Interviewer: The site on this alphaproteobacterial phosphoglycerate mutase mixes greasy side chains with charged groups and loop backbone. How can a binder cover the greasy parts without stranding polar groups away from water?

The target is: MTTTFLLIRHAAHIHLDRVFSGRMPEVPLSETGREQARRLATSLSPEPIGRVIASPLDRTRETAQAIADTHGLAVETDRSLREIDLGDWTGRTLDGFGDDPEWRAWNTQRGTARIPGGETMAEATGRIVGLLNRLAHEPADATIAIVSHSDMIRGAVAHVLGLPLDNLLRFDIHPASVTRVVWGDWGAKLTSLNERGGA

The starting minibinder, 77 residues long, is: MTVQEFLAEHPEVKRVYDRAIAEAKRLGSARALYAAKREAERMAREGNYSEEEKRGVLKVAGALQGFIDMVHRLKSQ

Computed backbone of the complex, before any changes:
């Protein structure tokens, strides 16, 4: 029994390049992001997608809806797909905290550091890996679109590859990108990374 | 001593720091931050500073790295 997951990062949102959005409510796609979502949906229309499951945040649901519409599916939501909890850093901008020791620790010790008031990468990774394992054991669809966030997809990829979490920035996950993972009783395999679906 | 307290006492370092952050905000790019970090490191090596002051200048270079990381995070979220 084998399940194909299309791990999709939401398209560009209104705070891209400006604000640490994290789990902020009411952060929709930007105009550019909506264009990316349309292109993404077109590129995925030949795929035999049986379910579309998204993080419940606006930007992930909007991206997922474009895909779901082209396949005649409803968007399901799952809270375990939410972005890493940025805790105290949520809503901060470039005027913020470049010399903050906790920010420095996060960027040098990512595998073990805790975001103050938030999560570790291990906790975030555990959430998405747990969901993918559960879905892979359910009888049904061969291909599931999973619409989530950058750090969530990075954690899942690191898990599949056995990559230490300190090294998860060795690859990119762009807005509206597609990453393919095949999951079965034998384990999991990354079959493509950071495809330009809607970019 | 905080980075901001050090900068208040060292206008030549503050000018490098402020200019870089202003450019990063304007362009959405880390290029000026990288350049400023290299300049601060050069100032610490080659400047006429006490050992305590050298540590302060290098602390400013660290803060510039923190802003570089922020720009990359903002662009990749």
């Amino acid at each position: 029994m084998t399940t194909t997951f299309l791990l999709i990062r939401h398209a560009a949102h209104i705070h891209l390049d400006r604000v640490f959005s994290g789990r902020m409510p009411e952060v929709p796609l930007s105009e550019t992001g909506r264009e990316q979502a349309r292109r993404l949906a077109t590129s995925l229309s030949p795929e035999p997608i049986g379910r579309v499951i998204a993080s419940p945040l606006d930007r992930t649901r909007e991206t997922a809806q474009a895909i779901a519409d082209t396949h005649g599916l409803a968007v399901e939501t799952d809270r375990s797909l939410r972005e890493i909890d940025l805790g105290d850093w949520t809503g901060r901008t470039l005027d913020g905290f470049g010399d903050d020791p906790e920010w420095r620790a996060w960027n040098t010790q990512r595998g073990t550091a805790r975001i103050p008031g938030g999560e570790t990468m291990a906790e975030a990774t555990g959430r998405i890996v747990g969901l993918l394992n559960r879905l892979a054991h359910e009888p049904a669809d061969a291909t599931i679109a999973i619409v989530s966030h950058s750090d969530m997809i990075r954690g899942a990829v690191a898990h599949v590859l056995g990559l230490p979490l300190d090294n998860l920035l060795r690859f990119d996950i762009h807005p509206a990108s597609v990453t393919r993972v095949v999951w079965g009783d034998w384990g999991a395999k990354l079959t493509s990374l950071n495809e330009r679906g809607g970019a | 001593m905080t980075v901001q307290e050090f900068l208040a006492e060292h206008p030549e370092v503050k000018r490098v720091y402020d200019r870089a952050i202003a450019e990063a905000k304007r362009l959405g790019s880390a290029r000026a931050l990288y350049a400023a970090k290299r300049e601060a490191e050069r100032m610490a090596r080659e400047g006429n500073y006490s050992e305590e002051e050298k540590r302060g200048v290098l602390k400013v270079a660290g803060a510039l790295q923190g802003f570089i990381d922020m720009v990359h995070r903002l662009k990749s979220q």

Designer: Mainly through its fourth helix. Every structure and outcome here is a prediction, with no measurement behind it.

Interviewer: On that helix, binder Leu74 rests against target Asp17, Arg18, Val19 and Phe20, sharing a backbone hydrogen bond with Asp17. If p.Leu74Met were made, would binding suffer?

Designer: Yes, predicted binding suffers badly. No reliable pose emerges, so I can only infer that this loop prefers leucine's shape. The starting design remains the baseline, our best so far.

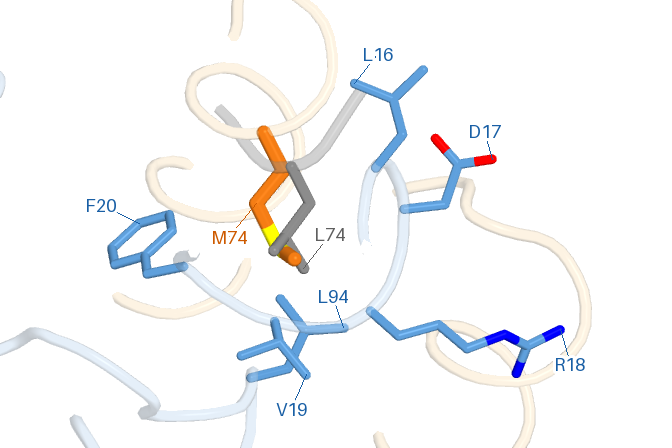
The p.Leu74Met swap, with the old side chain gray, the new one orange and target residues, including Asp17 to Phe20, blue. In every panel, a dashed line is a polar contact in that particular model; the description keeps to bonds found in a majority of the models.

Interviewer: Binder Phe67, on the same helix, touches target Leu94 and Gly98. Would p.Phe67His disrupt binding?

Designer: Yes, modelled binding is severely disrupted, and the swap is dropped. There is no trustworthy complex to show why.

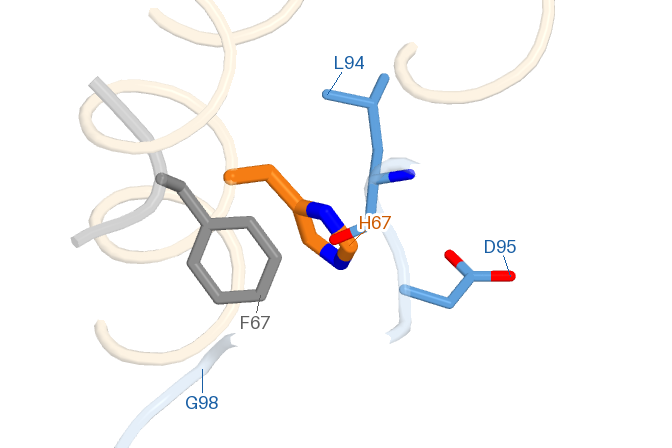
The p.Phe67His swap beside target Leu94, Asp95 and Gly98.

Interviewer: Nearby, binder Asp69 meets target Trp103 and Asn107. Is binding better after p.Asp69Trp, or not?

Designer: Better, yes, as predicted by the model, and this becomes the baseline. Tryptophan keeps those partners and adds target Arg104 and Thr108. Its broad ring probably covers more of that target helix.

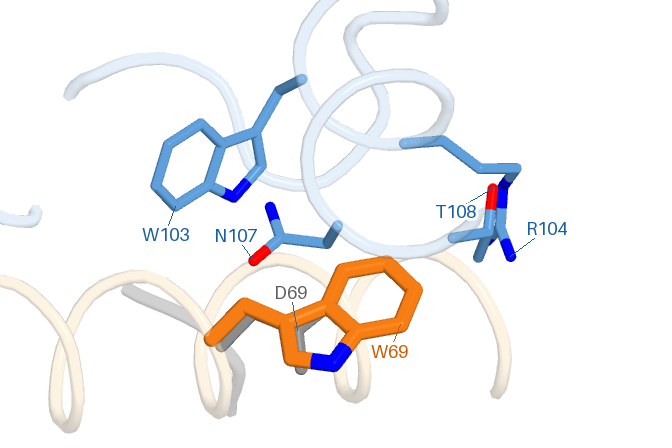
The p.Asp69Trp swap with target Trp103, Arg104, Asn107 and Thr108.

Interviewer: Binder Met70 nestles among target Phe20, Thr93, Leu94, Phe97 and Trp103, while Leu74 holds its loop. How do p.Met70Tyr and p.Leu74Tyr together affect affinity?

Designer: Computed affinity falls sharply, so neither stays. The binder finds no convincing placement. The rings may crowd the interface, but I cannot blame either alone.

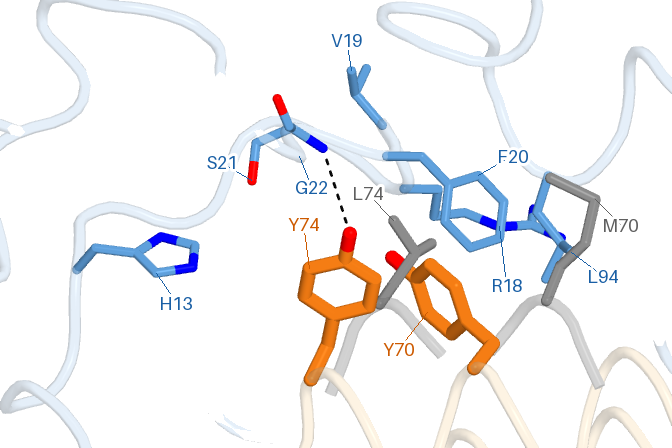
The p.Met70Tyr and p.Leu74Tyr swaps near target Val19, Phe20 and Leu94.

Interviewer: Binder Trp69 covers target Trp103, Arg104, Asn107 and Thr108. Is the p.Trp69Tyr version a better binder than the baseline?

Designer: No, it is predicted to be far poorer, with no dependable pose. Being aromatic apparently isn't enough here, and tryptophan stays.

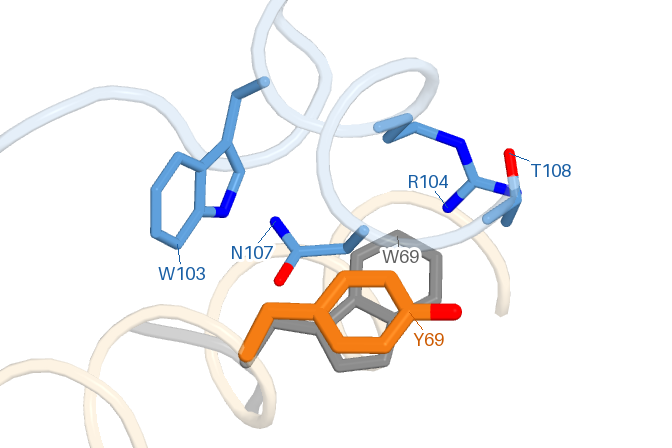
The p.Trp69Tyr swap against target Trp103, Arg104, Asn107 and Thr108.

Interviewer: At the fourth helix's end, binder Ser76 hydrogen-bonds through its backbone to target Arg9 and Ser150. Would binding suffer with p.Ser76Trp?

Designer: Yes, heavily in the prediction, so serine remains. The pose is uncertain, but a bulky ring plausibly fits this polar corner poorly.

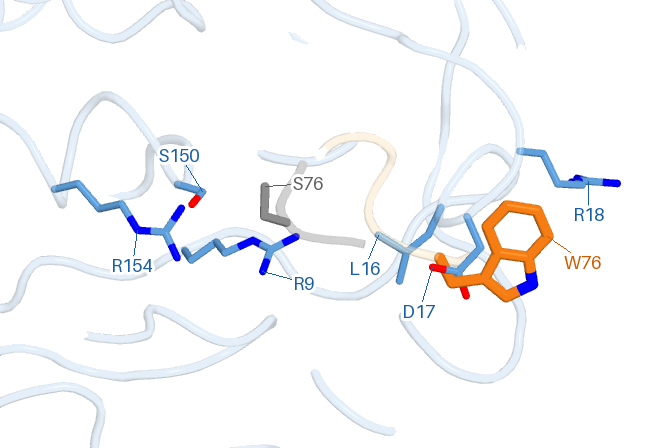
The p.Ser76Trp variant laid onto the earlier design's pose, near target Arg9, Ser150 and Arg154.

Interviewer: This step combines p.Phe67Ser, p.Trp69Glu and p.Leu74Ile, replacing residues that touch target Leu94, Trp103 and Phe20 respectively. Would it disrupt binding?

Designer: Yes, predicted binding is greatly weakened, and all three are discarded. No credible pose remains. Lost packing is a possible cause, though the swaps cannot be separated.

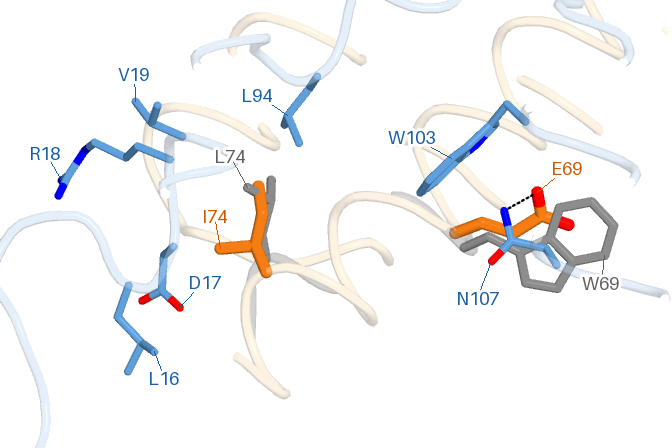
The p.Leu74Ile and p.Trp69Glu swaps with target Asp17, Val19, Trp103 and Asn107.

Interviewer: Binder Phe67 still leans on target Leu94 and Gly98. Is binding better after p.Phe67Asn?

Designer: Better, yes, in the model, giving a new baseline. Asparagine keeps Leu94 and hydrogen-bonds to the backbone of target Asp95. Binder Tyr17 and Ile21 also reach Asp95, while binder Lys25 loses Leu94 and Asp95, and binder Gly62 loses target Arg104. A compact amide may suit that backbone in a way histidine's ring cannot.

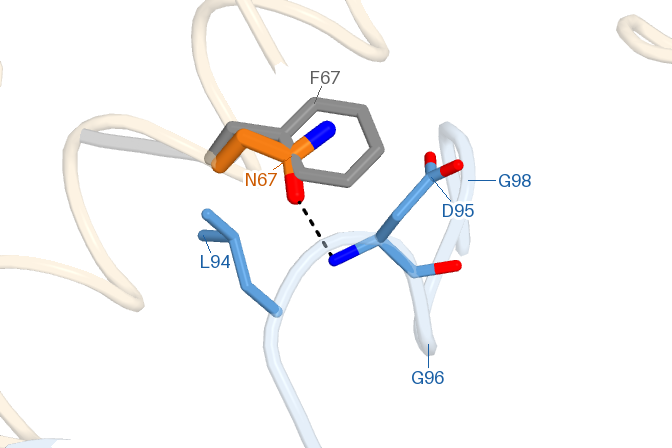
The p.Phe67Asn swap beside target Leu94, Asp95, Gly96 and Gly98.

Interviewer: In the binder's first helix, Gln4 grazes target Asp95 and Leu7 has no lasting contact. Binder Arg73 touches target Phe20 and Trp103 and pairs with Asp151, close to the positive Arg110. What do p.Gln4Arg, p.Leu7Val and p.Arg73Tyr together do to affinity?

Designer: Predicted affinity increases, and all three carry forward. Arg4 forms a salt bridge with Asp95, while Val7 makes no steady contact. Tyr73 lies against target Phe20, Trp103 and Trp106 and hydrogen-bonds to Asp151. Relief of charge repulsion may help, but this step isolates no single swap.

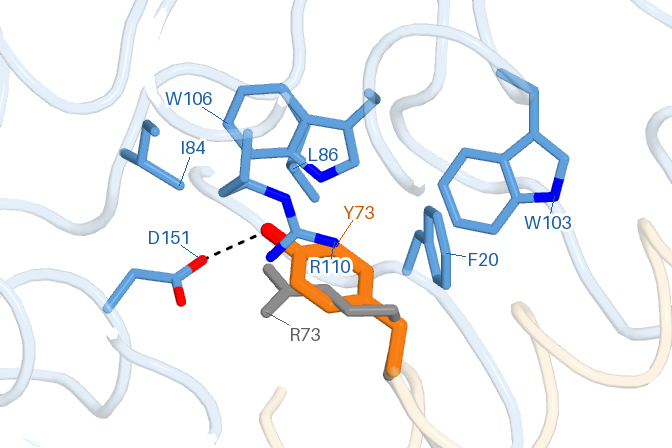
The p.Arg73Tyr swap among target Phe20, Trp103, Trp106, Arg110 and Asp151.

Interviewer: Binder Ala24, in the second helix, brushes target Leu94, and binder Ala63, in the fourth, touches target Gly98. Does a version with p.Ala24Ser and p.Ala63Val beat the baseline?

Designer: No, they are predicted to be on par, so the baseline stands. Ser24 still only brushes Leu94. Val63 adds target Asp99, with no evident benefit.

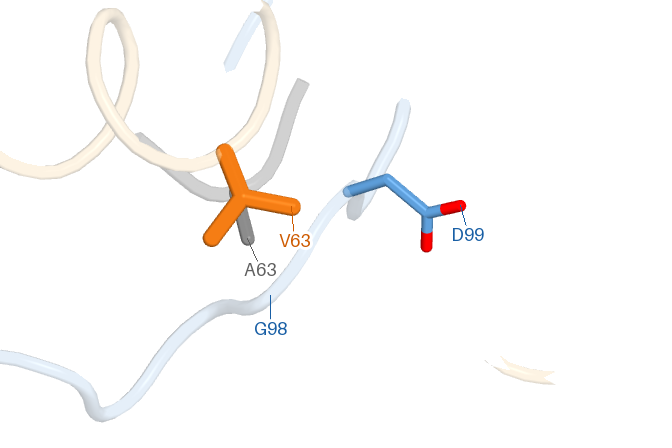
The p.Ala63Val swap beside target Gly98 and Asp99.

Interviewer: Binder Asn67 holds target Leu94 and the Asp95 backbone, and Trp69 spans the target helix around Asn107. With p.Asn67Ser and p.Trp69Asp, would binding suffer?

Designer: Yes, computed binding suffers, and neither is kept. Ser67 bonds to the Leu94 backbone instead, and Asp69 misses target Arg104 and Thr108. Either change could contribute.

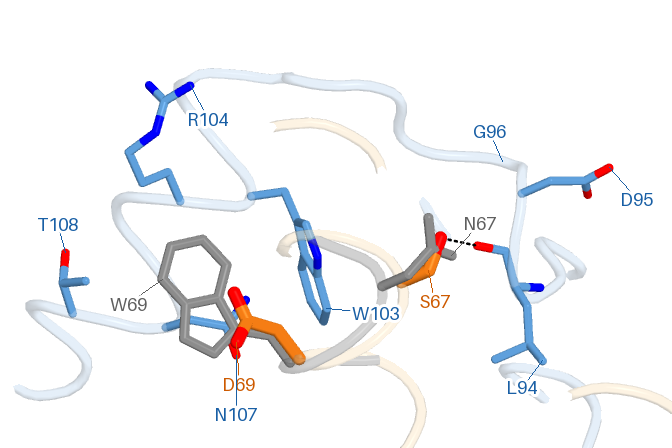
The p.Trp69Asp and p.Asn67Ser swaps with target Leu94, Asp95, Trp103 and Asn107.

Interviewer: Binder Tyr73 sits among target Phe20, Trp103, Trp106 and Asp151. Would reverting it alone, p.Tyr73Arg, disrupt binding?

Designer: Yes, modelled binding weakens, so tyrosine stays. Arginine regains the Asp151 salt bridge but loses both tryptophans and approaches target Arg110. That suggests a neutral, hydrogen-bonding ring suits this pocket better than a positive charge.

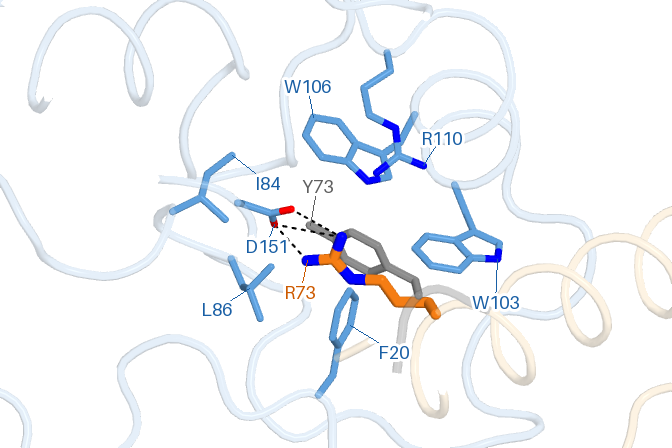
The p.Tyr73Arg swap among target Phe20, Trp103, Trp106, Arg110 and Asp151.

Interviewer: Binder Trp69 still reaches from target Trp103 to Thr108. Is binding better after p.Trp69Gln, or not?

Designer: It is predicted to be worse, and the baseline holds. Glutamine retains target Trp103 and Asn107 but not Arg104 or Thr108, probably lacking the breadth.

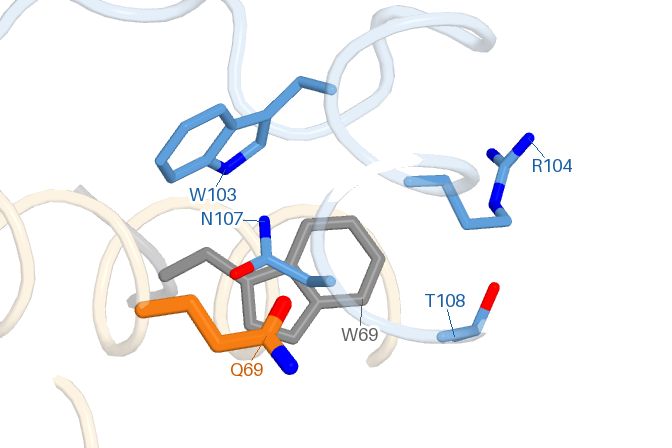
The p.Trp69Gln swap against target Trp103, Arg104, Asn107 and Thr108.

Interviewer: How does p.Trp69Ala, removing the ring from that same patch, affect affinity?

Designer: Expected affinity decreases, so tryptophan remains. Alanine keeps the same partners as glutamine, again suggesting that coverage matters. That leaves unexplained why tyrosine fares so badly in the earlier baseline.

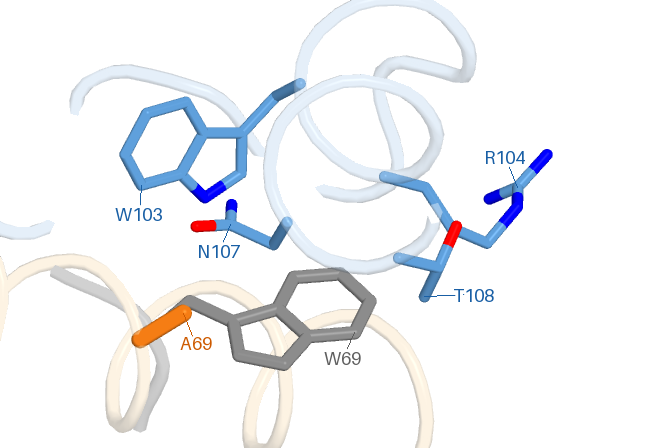
The p.Trp69Ala swap with target Trp103, Arg104, Asn107 and Thr108.

Interviewer: Binder Met70 now contacts target Phe20, Arg92, Thr93, Leu94, Phe97 and Trp103. Binder Ser76 only skims target Arg9, Glu83, Ser150 and Arg154. Is the version with p.Met70Arg and p.Ser76Glu the better binder?

Designer: Yes, it is predicted to be, and becomes the baseline. Arg70 keeps Phe20, Leu94 and Trp103 while hydrogen-bonding to the backbone of target Asp95 and Phe97. Glu76 hydrogen-bonds to Ser150 and forms a salt bridge with Arg154. Both plausibly satisfy polar groups, though their separate contributions are unknown. Binder Val3, Arg4 and Tyr17 also gather around Phe97.

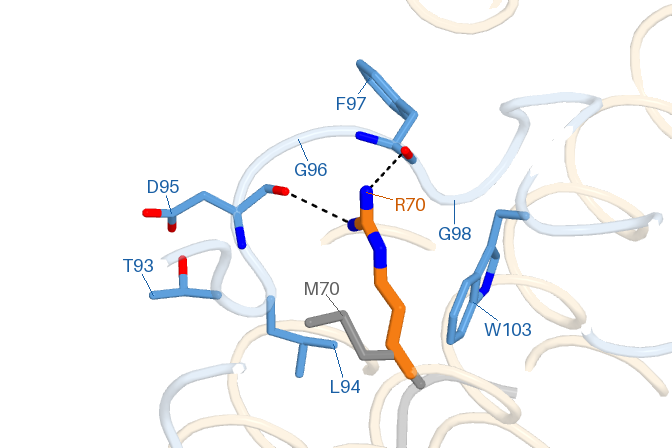
The p.Met70Arg swap beside target Leu94, Asp95, Phe97 and Trp103.

Interviewer: Binder Ala63 makes only glancing contact with target Gly98 and Asp99. If p.Ala63Thr were made, would binding suffer?

Designer: Yes, predicted binding suffers greatly, so alanine stays. Threonine hardly meets Gly98, yet binder Val3 and Arg4 lose target Phe97, and Arg70 loses its bond to target Asp95. The loop may shift. Size alone seems an incomplete explanation, since valine is tolerated in the earlier paired swap.

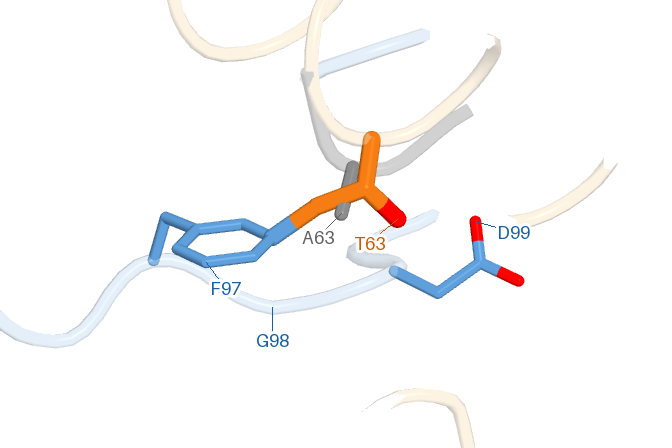
The p.Ala63Thr swap near target Phe97, Gly98 and Asp99.

Interviewer: Which design comes out best overall?

Designer: The one carrying p.Gln4Arg, p.Leu7Val, p.Phe67Asn, p.Asp69Trp, p.Met70Arg, p.Arg73Tyr and p.Ser76Glu. It is predicted to bind far better than the start, with a confidently modelled interface.

Its sequence is: MTVREFVAEHPEVKRVYDRAIAEAKRLGSARALYAAKREAERMAREGNYSEEEKRGVLKVAGALQGNIWRVHYLKEQ

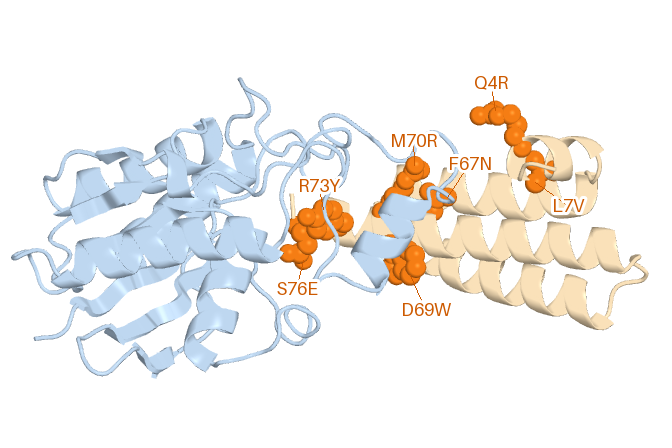
The whole final complex, with the target pale blue, the binder pale orange and side chains that differ from the start as orange spheres.

Interviewer: So what does this target want from a binder?

Designer: The predictions favor a fourth helix that combines packing with well-placed polar groups. On the binder, that means a compact amide at 67, tryptophan's broad face at 69, tyrosine in the aromatic pocket at 73, and leucine at 74. As a pair, they favor arginine at 70 for loop backbone and glutamate at 76 for target Arg154. Binder Val3, Arg4, Val7 and Tyr17 complete the interface around target Phe97.

They disfavor smaller residues at binder position 69, histidine at 67, arginine at 73, methionine at 74, tryptophan at 76, tyrosines together at 70 and 74, and threonine at 63, however lightly that position touches the target.